Target, the YdaS antitoxin of the YdaST toxin-antitoxin system from Novosphingobium: MRMDHQTIITDLGGIRALARKLGHNSHTTVQAWFDRNRIPLDRWEEVLGAAKNEGSALSVSDLLPQELRDAAA
Starting binder, an antibody Fv with heavy chain (HC) and light chain (LC), each numbered sequentially: VH: EVQLVQSGPEVKKPGASIKVSCRASGYTFTTFDITWVRQAPGQGLEWMGWIVPSNGATNSAQKFQGRVTMTTDTSTSTAYMEVRSLRSDDTAVYYCARDNWNYVPFEEADYWGQGTLVTVSS VL: DIVMTQSPLSLPVTLGQPASISCRSSRGLPNSYSRASLNWFQQRPGQSPRRLIHNASIRDSGVPDRFSGSGSRTDFTLKISRVEAEDVGVYYCMQDDDPPYTFGQGTKVEIK

Structure prediction before any mutation:
């Protein structure tokens, strides 16, 4: 079962707010992540960094698809 | 094995519409997006858009806005792209591809349909 | 829109020799940890495209290790360490960082 990345983006303040936290001048990149329900792997560390800066407990585990989380157990 | 099989070539007049089909097999259709790319004769590749079969979300290049509709039928594992108000410069091979964007790049190759030639001539 | 510009557009090569194709984006592609949303595709004559490289430097499954990608921000390179006859075709870079996604013009690789 895949972690819901739309919910993660919403919890980080929504599309435009997350785009600003990541230093993007345009929200269209994050809009695509939201619509596809998938934050790209090569952006996970910057998203986790932004989350940590605002006191979120978001972790790599929260971004993993359920299949990979289940295999790790 | 993953396969994308597209509908056959078509000849259209300007002003007509075309609906290209892309039947997917060998994987769970709703787990990957479908991307549409076209190629005019002797020219390069041009991204047209993508559709997310699990929720129906789409994105398309602005030059196609208002003329292109992408849909899916999950019961038949088929993606469709319709281009309306055809012009002669829409003559191209139209490809569908299973969008291997980011999430599954660890082990996956991309998969493309064989292409559909659409010729628009008066 | 992000414009992708390839160089050269025509690349005659000798079998067994290296080949190199450049791709430049009109805007920096954000890239943590030496990764960017930059892909390389191969289209052999009469065939559908095939992705060779994703995230600038990661080979897709089944792609021979003679293909490698590198670069960051605005400047990216595809290299073929030893060209084989089956490598004839057109090569495209493509960014998938920000819609609309865009391809370079293509580089036609031919055996001379």
């Amino acid at each position: 079962m895949r972690m819901d990345h739309q919910t993660i983006i919403t919890d980080l303040g929504g599309i435009r707010a997350l785009a600003r936290k990541l230093g993007h001048n345009s929200h269209t990149t994050v809009q695509a992540w939201f619509d596809r329900n998938r934050i790209p792997l090569d952006r996970w560390e910057e998203v986790l960094g932004a989350a940590k800066n605002e006191g979120s407990a978001l972790s790599v585990s929260d971004l993993l698809p359920q299949e990979l989380r289940d295999a790790a157990a | 094995e993953v396969q994308l099989v597209q509908s056959g070539p078509e000849v259209k007049k300007p002003g007509a519409s075309i609906k290209v089909s892309c039947r997917a097999s060998g994987y769970t259709f709703t787990t990957f997006d479908i991307t549409w790319v076209r190629q005019a004769p002797g020219q390069g590749l041009e991204w047209m858009g993508w559709i997310v079969p699990s929720n129906g979300a789409t994105n398309s290049a602005q030059k196609f806005q208002g003329r292109v509709t992408m849909t899916t039928d999950t019961s038949t594992s088929t993606a469709y792209m319709e281009v309306r108000s055809l012009r002669s410069d829409d003559t191209a091979v139209y490809y569908c591809a299973r969008d291997n964007w980011n999430y599954v790049p660890f082990e996956e190759a991309d998969y493309w349909g064989q292409g559909t030639l659409v010729t628009v001539s008066s | 829109d992000i414009v992708m510009t390839q160089s050269p557009l025509s690349l005659p090569v000798t079998l067994g020799q290296p080949a190199s194709i450049s791709c430049r984006s009109s805007r920096g592609l954000p890239n943590s940890y030496s990764r960017a949303s930059l892909n390389w595709f191969q289209q052999r004559p009469g065939q559908s495209p095939r992705r060779l490289i994703h995230n600038a430097s990661i080979r897709d499954s089944g792609v021979p290790d003679r293909f490698s990608g590198s670069g960051s921000r605005t400047d990216f390179t595809l290299k073929i360490s030893r060209v084989e006859a089956e490598d004839v075709g057109v090569y495209y870079c493509m960014q998938d960082d920000d819609p609309p996604y865009t391809f370079g013009q293509g580089t036609k690789v031919e055996i001379k």

Everything described here, structures and outcomes alike, comes from a structure prediction model, and no experiment has tested it.

The first mutant carries LC p.Arg35Thr and LC p.Ser37Arg. In the starting design, Arg35 packs against the target's Asp42, while Ser37 hardly reaches it. From what the model says, the pair likely enhances binding, so this mutant becomes the template. Thr35 now makes a backbone H-bond to target Arg43, and Arg37 forms a salt bridge with Asp42 while also packing on Pro40 and Arg43. A positive side chain facing a negative Asp42 probably helps, though the two mutations are not tested apart.

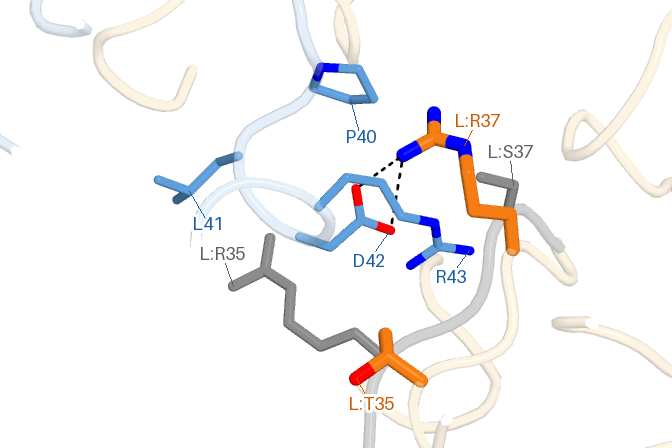
LC p.Ser37Arg and p.Arg35Thr near target Pro40, Leu41, Asp42 and Arg43, with old side chains in gray, new ones in orange and target residues in blue. These views use one predicted model apiece and draw its polar contacts as dashes; the text counts only contacts that most of the models share.

HC p.Asn102Ala comes alone. Asn102 packs on the target's Arg38 without a side-chain H-bond. Relative to the template, the mutation is predicted to make the binder a better binder of the target, and it is carried forward. Ala102 still packs on Arg38 and gains a backbone-to-backbone H-bond with Leu41. Since the polar end of Asn has no H-bond partner on the target here, trimming it probably costs little.

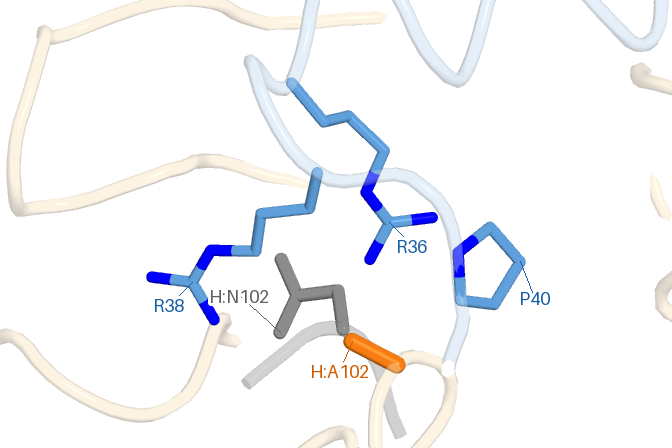
HC p.Asn102Ala beside target Arg36, Arg38 and Pro40.

The next mutant combines LC p.Ser34Thr with LC p.Tyr101Leu. In the template, Ser34 H-bonds to target Arg43 and Glu46 and packs on Arg43, while Tyr101 H-bonds to Arg36. The double change is predicted to hurt binding, and the template stays. Thr34 only grazes its former partners, and Leu101 has no steady contact with the target. Leu has no polar group in its side chain to replace the H-bond from Tyr, which may be part of the loss.

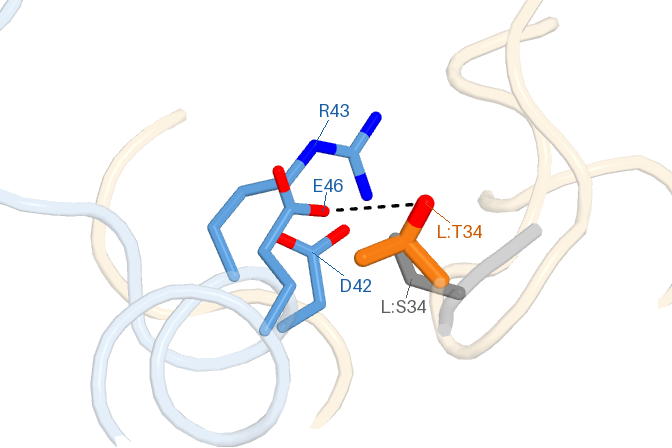
LC p.Ser34Thr near target Asp42, Arg43 and Glu46.

LC p.Asp98Asn is a single mutation. Asp98 H-bonds to the target's Thr28 and Thr29, including the backbone of Thr29. The binder bearing Asn98 is predicted to stick to the target worse than the template, which is kept. Only the H-bond to Thr28 remains, although neighboring LC Asp97 picks up one to Thr29. Asn is close to Asp in size but uncharged, and the thinner H-bonding probably explains the drop.

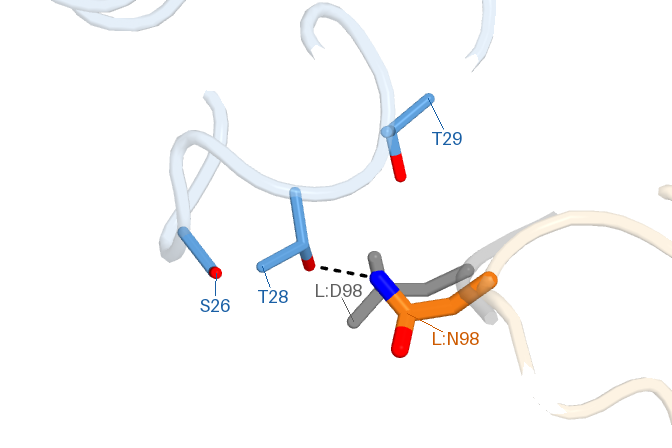
LC p.Asp98Asn near target Ser26, Thr28 and Thr29.

Now HC p.Val52Tyr is paired with LC p.Pro99Ile. Val52 packs on the target's Arg36, and Pro99 packs on Ala32. Given these two mutations, the mutant is expected to fall far short of the template, which is retained. The model does not settle on a way for the two proteins to dock, so there are no new contacts to read. Tyr is much larger than Val and may crowd this spot, but either mutation could be responsible.

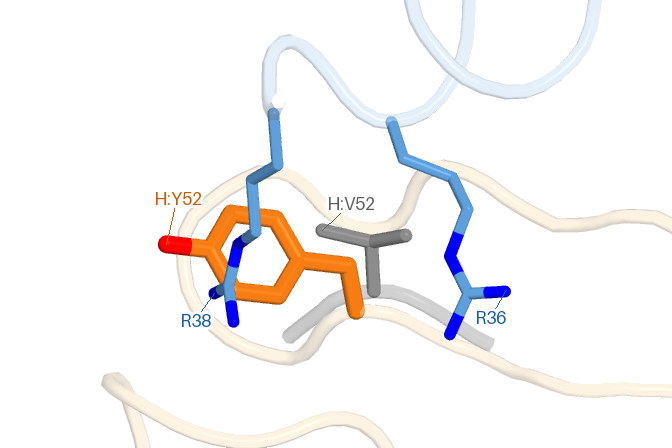
HC p.Val52Tyr, laid onto the earlier design's pose, near target Arg36 and Arg38.

HC p.Val52Tyr returns with HC p.Tyr103Glu and LC p.Tyr33Arg. In the template, Val52 packs on target Arg36, Tyr103 H-bonds to Arg38, and LC Tyr33 packs on Glu45. From what the model says, the trio likely diminishes binding severely, and the template is unchanged. Again the predicted complex has no dependable arrangement. On charge alone, Glu near Arg38 and Arg near Glu45 look reasonable, so the contacts leave the result unexplained.

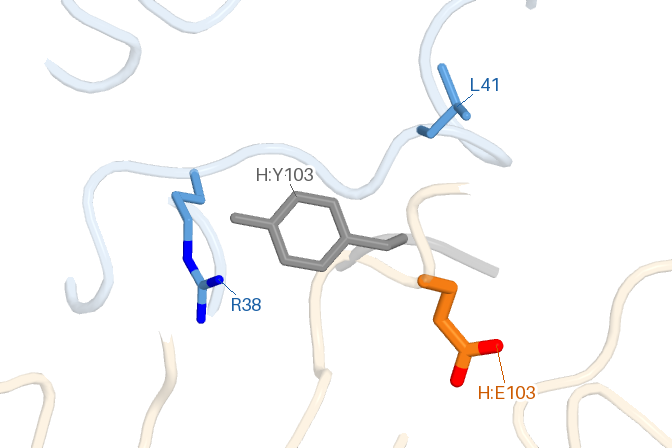
HC p.Tyr103Glu near target Arg38 and Leu41.

Another triple mutant has HC p.Thr31Pro, HC p.Phe32Tyr and HC p.Tyr103Asn. Thr31 gives a backbone H-bond to target Arg38, Phe32 skims the same residue, and Tyr103 H-bonds to it. Relative to the template, this mutant is predicted to be a poorer binder of the target, and it is set aside. Pro31 keeps its backbone H-bond and Tyr32 still only skims Arg38, but Asn103 switches its H-bond to Asp42, and HC Thr30 loses a backbone H-bond to Arg38. Weaker engagement of Arg38 may account for the decline, with no way to divide the blame.

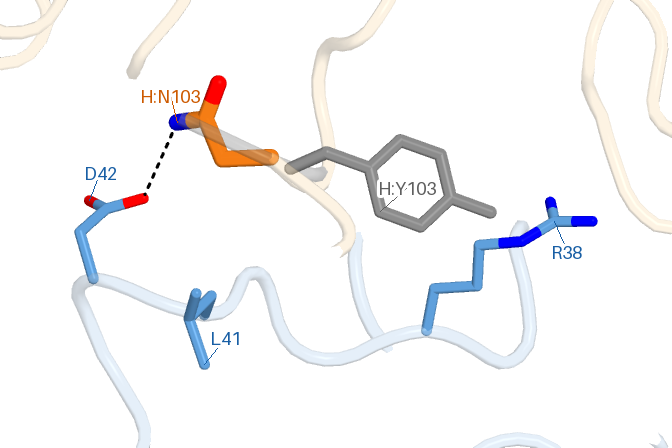
HC p.Tyr103Asn near target Arg38, Leu41 and Asp42.

On the light chain, p.Thr35Arg, p.Arg37Gly and p.Pro99Tyr go in together. Thr35 makes a backbone H-bond to target Arg43; Arg37 pairs with Asp42, though it sits close to like-charged Arg43; Pro99 packs on Ala32. The combined change is predicted to hurt binding badly, and the template holds. No trustworthy docked arrangement emerges. Gly has no charge to offer Asp42, which is one plausible cause among three mutations.

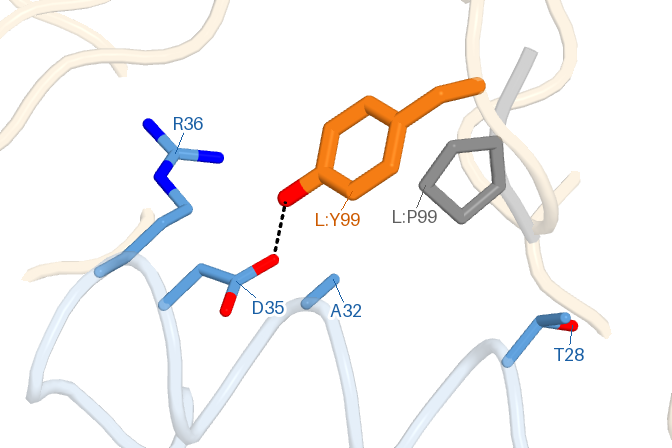
LC p.Pro99Tyr near target Thr28, Ala32, Asp35 and Arg36.

LC p.Tyr33Asp is tried by itself. Tyr33 packs on the target's Glu45. The binder bearing Asp33 is predicted to stick to the target about as well as the template, which therefore remains in place. Asp33 makes no steady contact. Its negative charge would not be drawn to Glu45, and the flat outcome suggests that the Tyr contact contributes little.

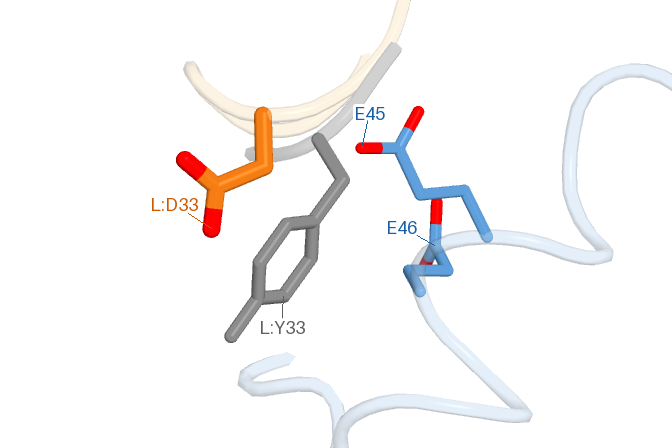
LC p.Tyr33Asp near target Glu45 and Glu46.

Three heavy-chain mutations follow: p.Trp50Phe, p.Tyr103Gln and p.Phe106Pro. Trp50 packs on target Arg36, Tyr103 H-bonds to Arg38, and Phe106 packs on Leu41. Given this set, the mutant is expected to surpass the template in binding the target, and it takes over as the template. Phe50 packs on Ala32, Asp35 and Arg36. Gln103 packs on Leu41 and Asp42 and H-bonds to Asp42, including its backbone. Pro106 keeps its contact with Leu41. Elsewhere, HC Asn59 H-bonds to Asp35 and HC Val104 packs on Trp44 and Pro65, while HC Asp99 loses its salt bridge and LC Tyr101 its H-bond, both with Arg36. Gln's polar side chain suits Asp42, but the gain belongs to the set.

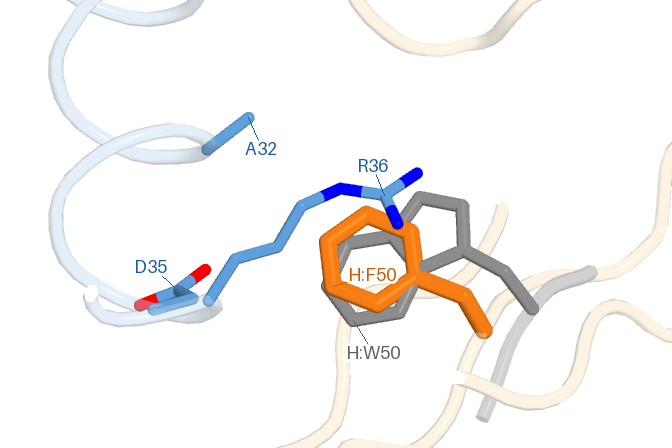
HC p.Trp50Phe near target Ala32, Asp35 and Arg36.

HC p.Gln103Tyr and HC p.Val104Tyr are joined by LC p.Ile58Asn. In the new template, Gln103 packs on and H-bonds to target Asp42, Val104 packs on Trp44 and Pro65, and Ile58 has no steady contact. From what the model says, the trio likely has almost no effect on binding, and the template stays. Tyr103 keeps its packing on Leu41 and Asp42 but loses the H-bonds. Tyr104 adds packing on Arg38 and Leu41 and H-bonds to Trp44 and the backbone of Ile39. Asn58 remains out of contact. The polar, aromatic Tyr104 may offset what position 103 gives up.

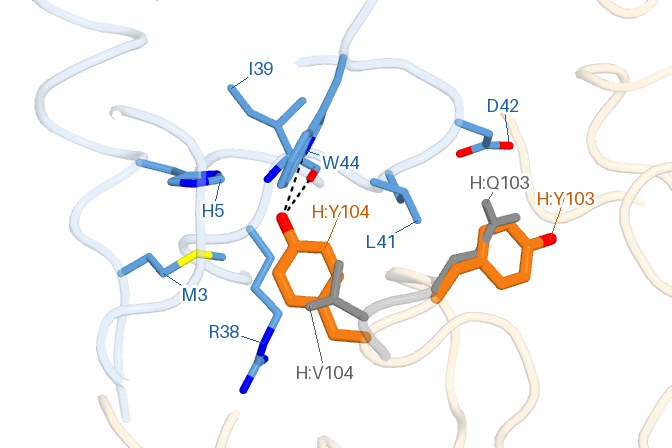
HC p.Val104Tyr and p.Gln103Tyr near target Met3, His5, Arg38, Ile39, Leu41, Asp42 and Trp44.

HC p.Val104Tyr appears again, now with LC p.Asp97Glu. Val104 packs on target Trp44 and Pro65; Asp97 has a salt bridge with Arg43 and a backbone H-bond to Thr29. Relative to the template, the mutant is predicted to be a roughly equivalent binder of the target, and it is not carried forward. Tyr104 repeats its H-bonds to Trp44 and the Ile39 backbone but loses Pro65, while HC Gln103 drops its H-bond to the Asp42 backbone. Glu97 preserves both of Asp97's interactions, as its matching charge would suggest.

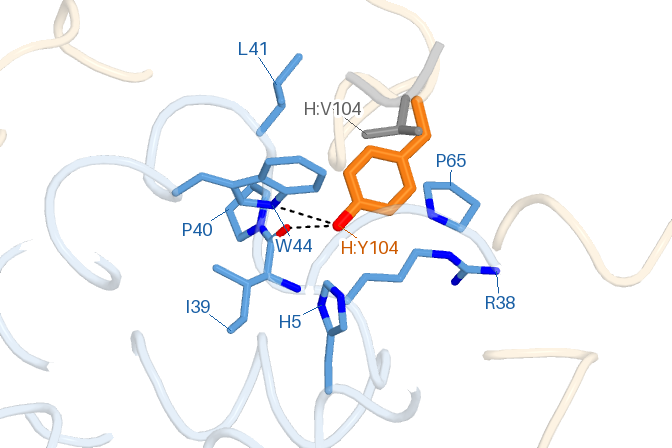
HC p.Val104Tyr near target His5, Arg38, Ile39, Pro40, Leu41, Trp44 and Pro65.

The following mutant has HC p.Thr31Asn, HC p.Asp33Arg and LC p.Thr35Val. Thr31 makes a backbone H-bond to target Arg38, Asp33 forms salt bridges with Arg36 and Arg38, and LC Thr35 lightly touches Arg43. The triple change is predicted to hurt binding drastically, leaving the template as it was. The docked pose is too uncertain to interpret. Arg33 would set a positive charge against two others, a likely but unisolated problem.

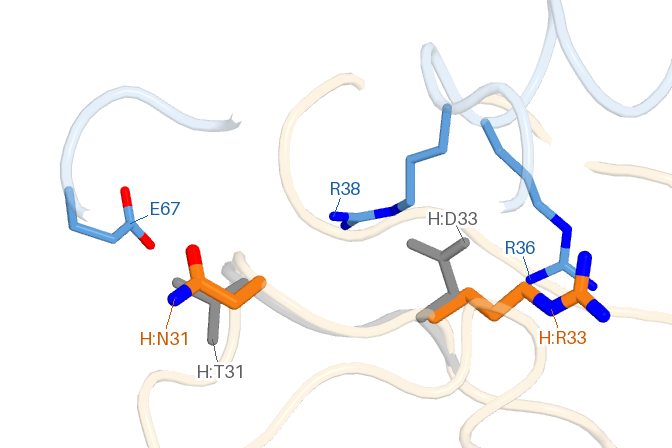
HC p.Asp33Arg and p.Thr31Asn, laid onto the earlier design's pose, near target Arg36, Arg38 and Glu67.

Three light-chain mutations come next: p.Tyr33Phe, p.Arg37Val and p.Tyr101His. Tyr33 packs on target Glu46, Arg37 holds Asp42 in a salt bridge and packs on Pro40 and Arg43, and Tyr101 brushes Ala32 and Arg36. The binder bearing all three is predicted to stick to the target far worse than the template, which is kept. No reliable interface can be read. Uncharged Val cannot replace Arg37's salt bridge, which may matter most here.

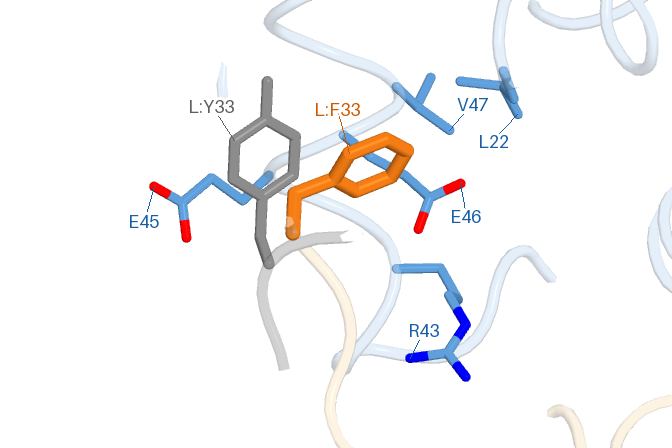
LC p.Tyr33Phe, laid onto the earlier design's pose, near target Leu22, Arg43, Glu45, Glu46 and Val47.

LC p.Arg37Val also joins HC p.Val52Arg and HC p.Trp101Glu. Val52 packs on target Arg36, Trp101 packs on Trp33, Arg36 and Pro40, and LC Arg37 pairs with Asp42. Given these mutations, the mutant is expected to fall far short of the template, and it goes no further. The model offers no firm pose. Arg52 would bring a second positive charge to Arg36, one possible cause that the other mutations obscure.

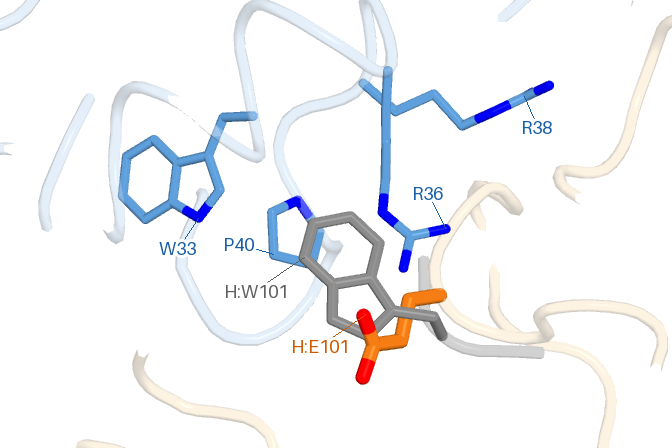
HC p.Trp101Glu, laid onto the earlier design's pose, near target Trp33, Arg36, Arg38 and Pro40.

HC p.Ala102Asp and HC p.Gln103Phe are combined with LC p.Asp97Leu. Ala102 packs on target Arg38 and shares a backbone H-bond with Leu41, Gln103 H-bonds to Asp42, and Asp97 pairs with Arg43. From what the model says, the trio likely diminishes binding greatly, so the template survives. Asp102 does gain a salt bridge with Arg38, but Phe103 barely meets Leu41, and Leu97 keeps only its backbone H-bond to Thr29. HC Asp33 also loses its salt bridge with Arg38. Nonpolar Phe and Leu cannot restore the lost polar contacts, which probably outweigh the new one.

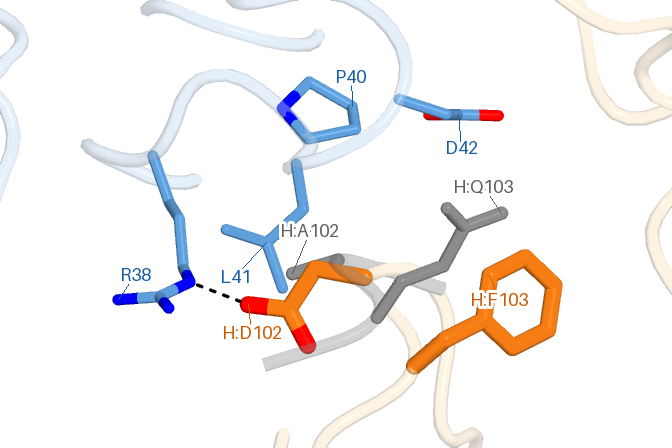
HC p.Ala102Asp and p.Gln103Phe near target Arg38, Pro40, Leu41 and Asp42.

HC p.Phe50Asp, p.Val52Tyr and p.Ala57His change one stretch of the heavy chain. Phe50 packs on target Ala32, Asp35 and Arg36, Val52 on Arg36, and Ala57 on Asp35. Relative to the template, the mutant is predicted to be a much poorer binder of the target, and it is rejected. The docking is again unresolved. Larger Tyr and His side chains may not fit where Val and Ala do, though Asp50 could share the blame.

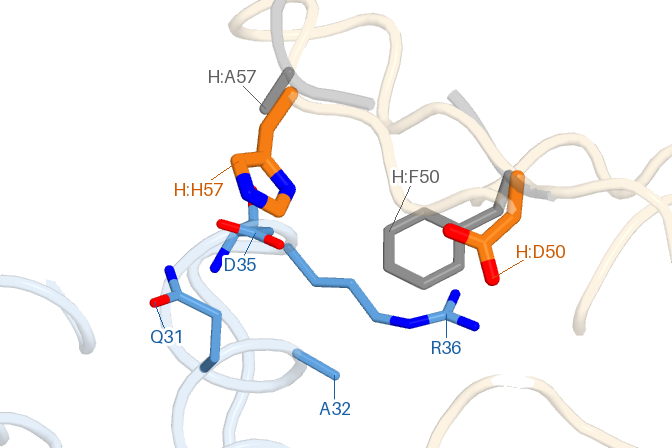
HC p.Ala57His and p.Phe50Asp, laid onto the earlier design's pose, near target Gln31, Ala32, Asp35 and Arg36.

The overall best is therefore the mutant that introduced HC Phe50, Gln103 and Pro106, on top of HC Ala102 and LC Thr35 and Arg37. It is predicted to bind far better than the starting design: VH: EVQLVQSGPEVKKPGASIKVSCRASGYTFTTFDITWVRQAPGQGLEWMGFIVPSNGATNSAQKFQGRVTMTTDTSTSTAYMEVRSLRSDDTAVYYCARDNWAQVPPEEADYWGQGTLVTVSS VL: DIVMTQSPLSLPVTLGQPASISCRSSRGLPNSYSTARLNWFQQRPGQSPRRLIHNASIRDSGVPDRFSGSGSRTDFTLKISRVEAEDVGVYYCMQDDDPPYTFGQGTKVEIK

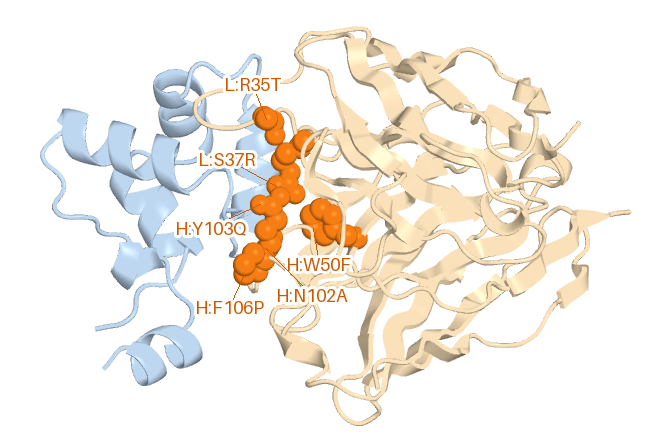
The whole complex, with the target in pale blue, the binder in pale orange and side chains that differ from the start as orange spheres.

What the predictions favor is a binder that matches this target's charges and keeps its side chains modest in size. Around target Arg36 and Arg38, HC Asp33 supplies negative charge, and HC Val52 and Ala57 offer small, nonpolar contacts. Tyr or Arg at position 52 always accompanies a steep predicted loss, though never alone. An aromatic residue suits HC position 50, and Trp101 covers Trp33, Arg36 and Pro40; acidic replacements at either appear only in failing combinations. At HC position 102, Ala is favored over Asn by a clean single test.

Target Asp42 calls for a positive or H-bonding partner: LC Arg37, with HC Gln103 as a good companion. Removing Arg37's charge goes with large predicted losses, always alongside other mutations. Target Arg43 favors an acidic LC residue at position 97, where Asp and Glu both look acceptable. LC Asp98 should stay, since Asn alone weakens the prediction. HC position 104 accepts Val or Tyr, and LC position 33 tolerates Asp, so neither looks like the place to seek large gains. The things to avoid are positive charge facing Arg36 and Arg38, bulk at HC position 52, and nonpolar replacements for the charged light-chain residues.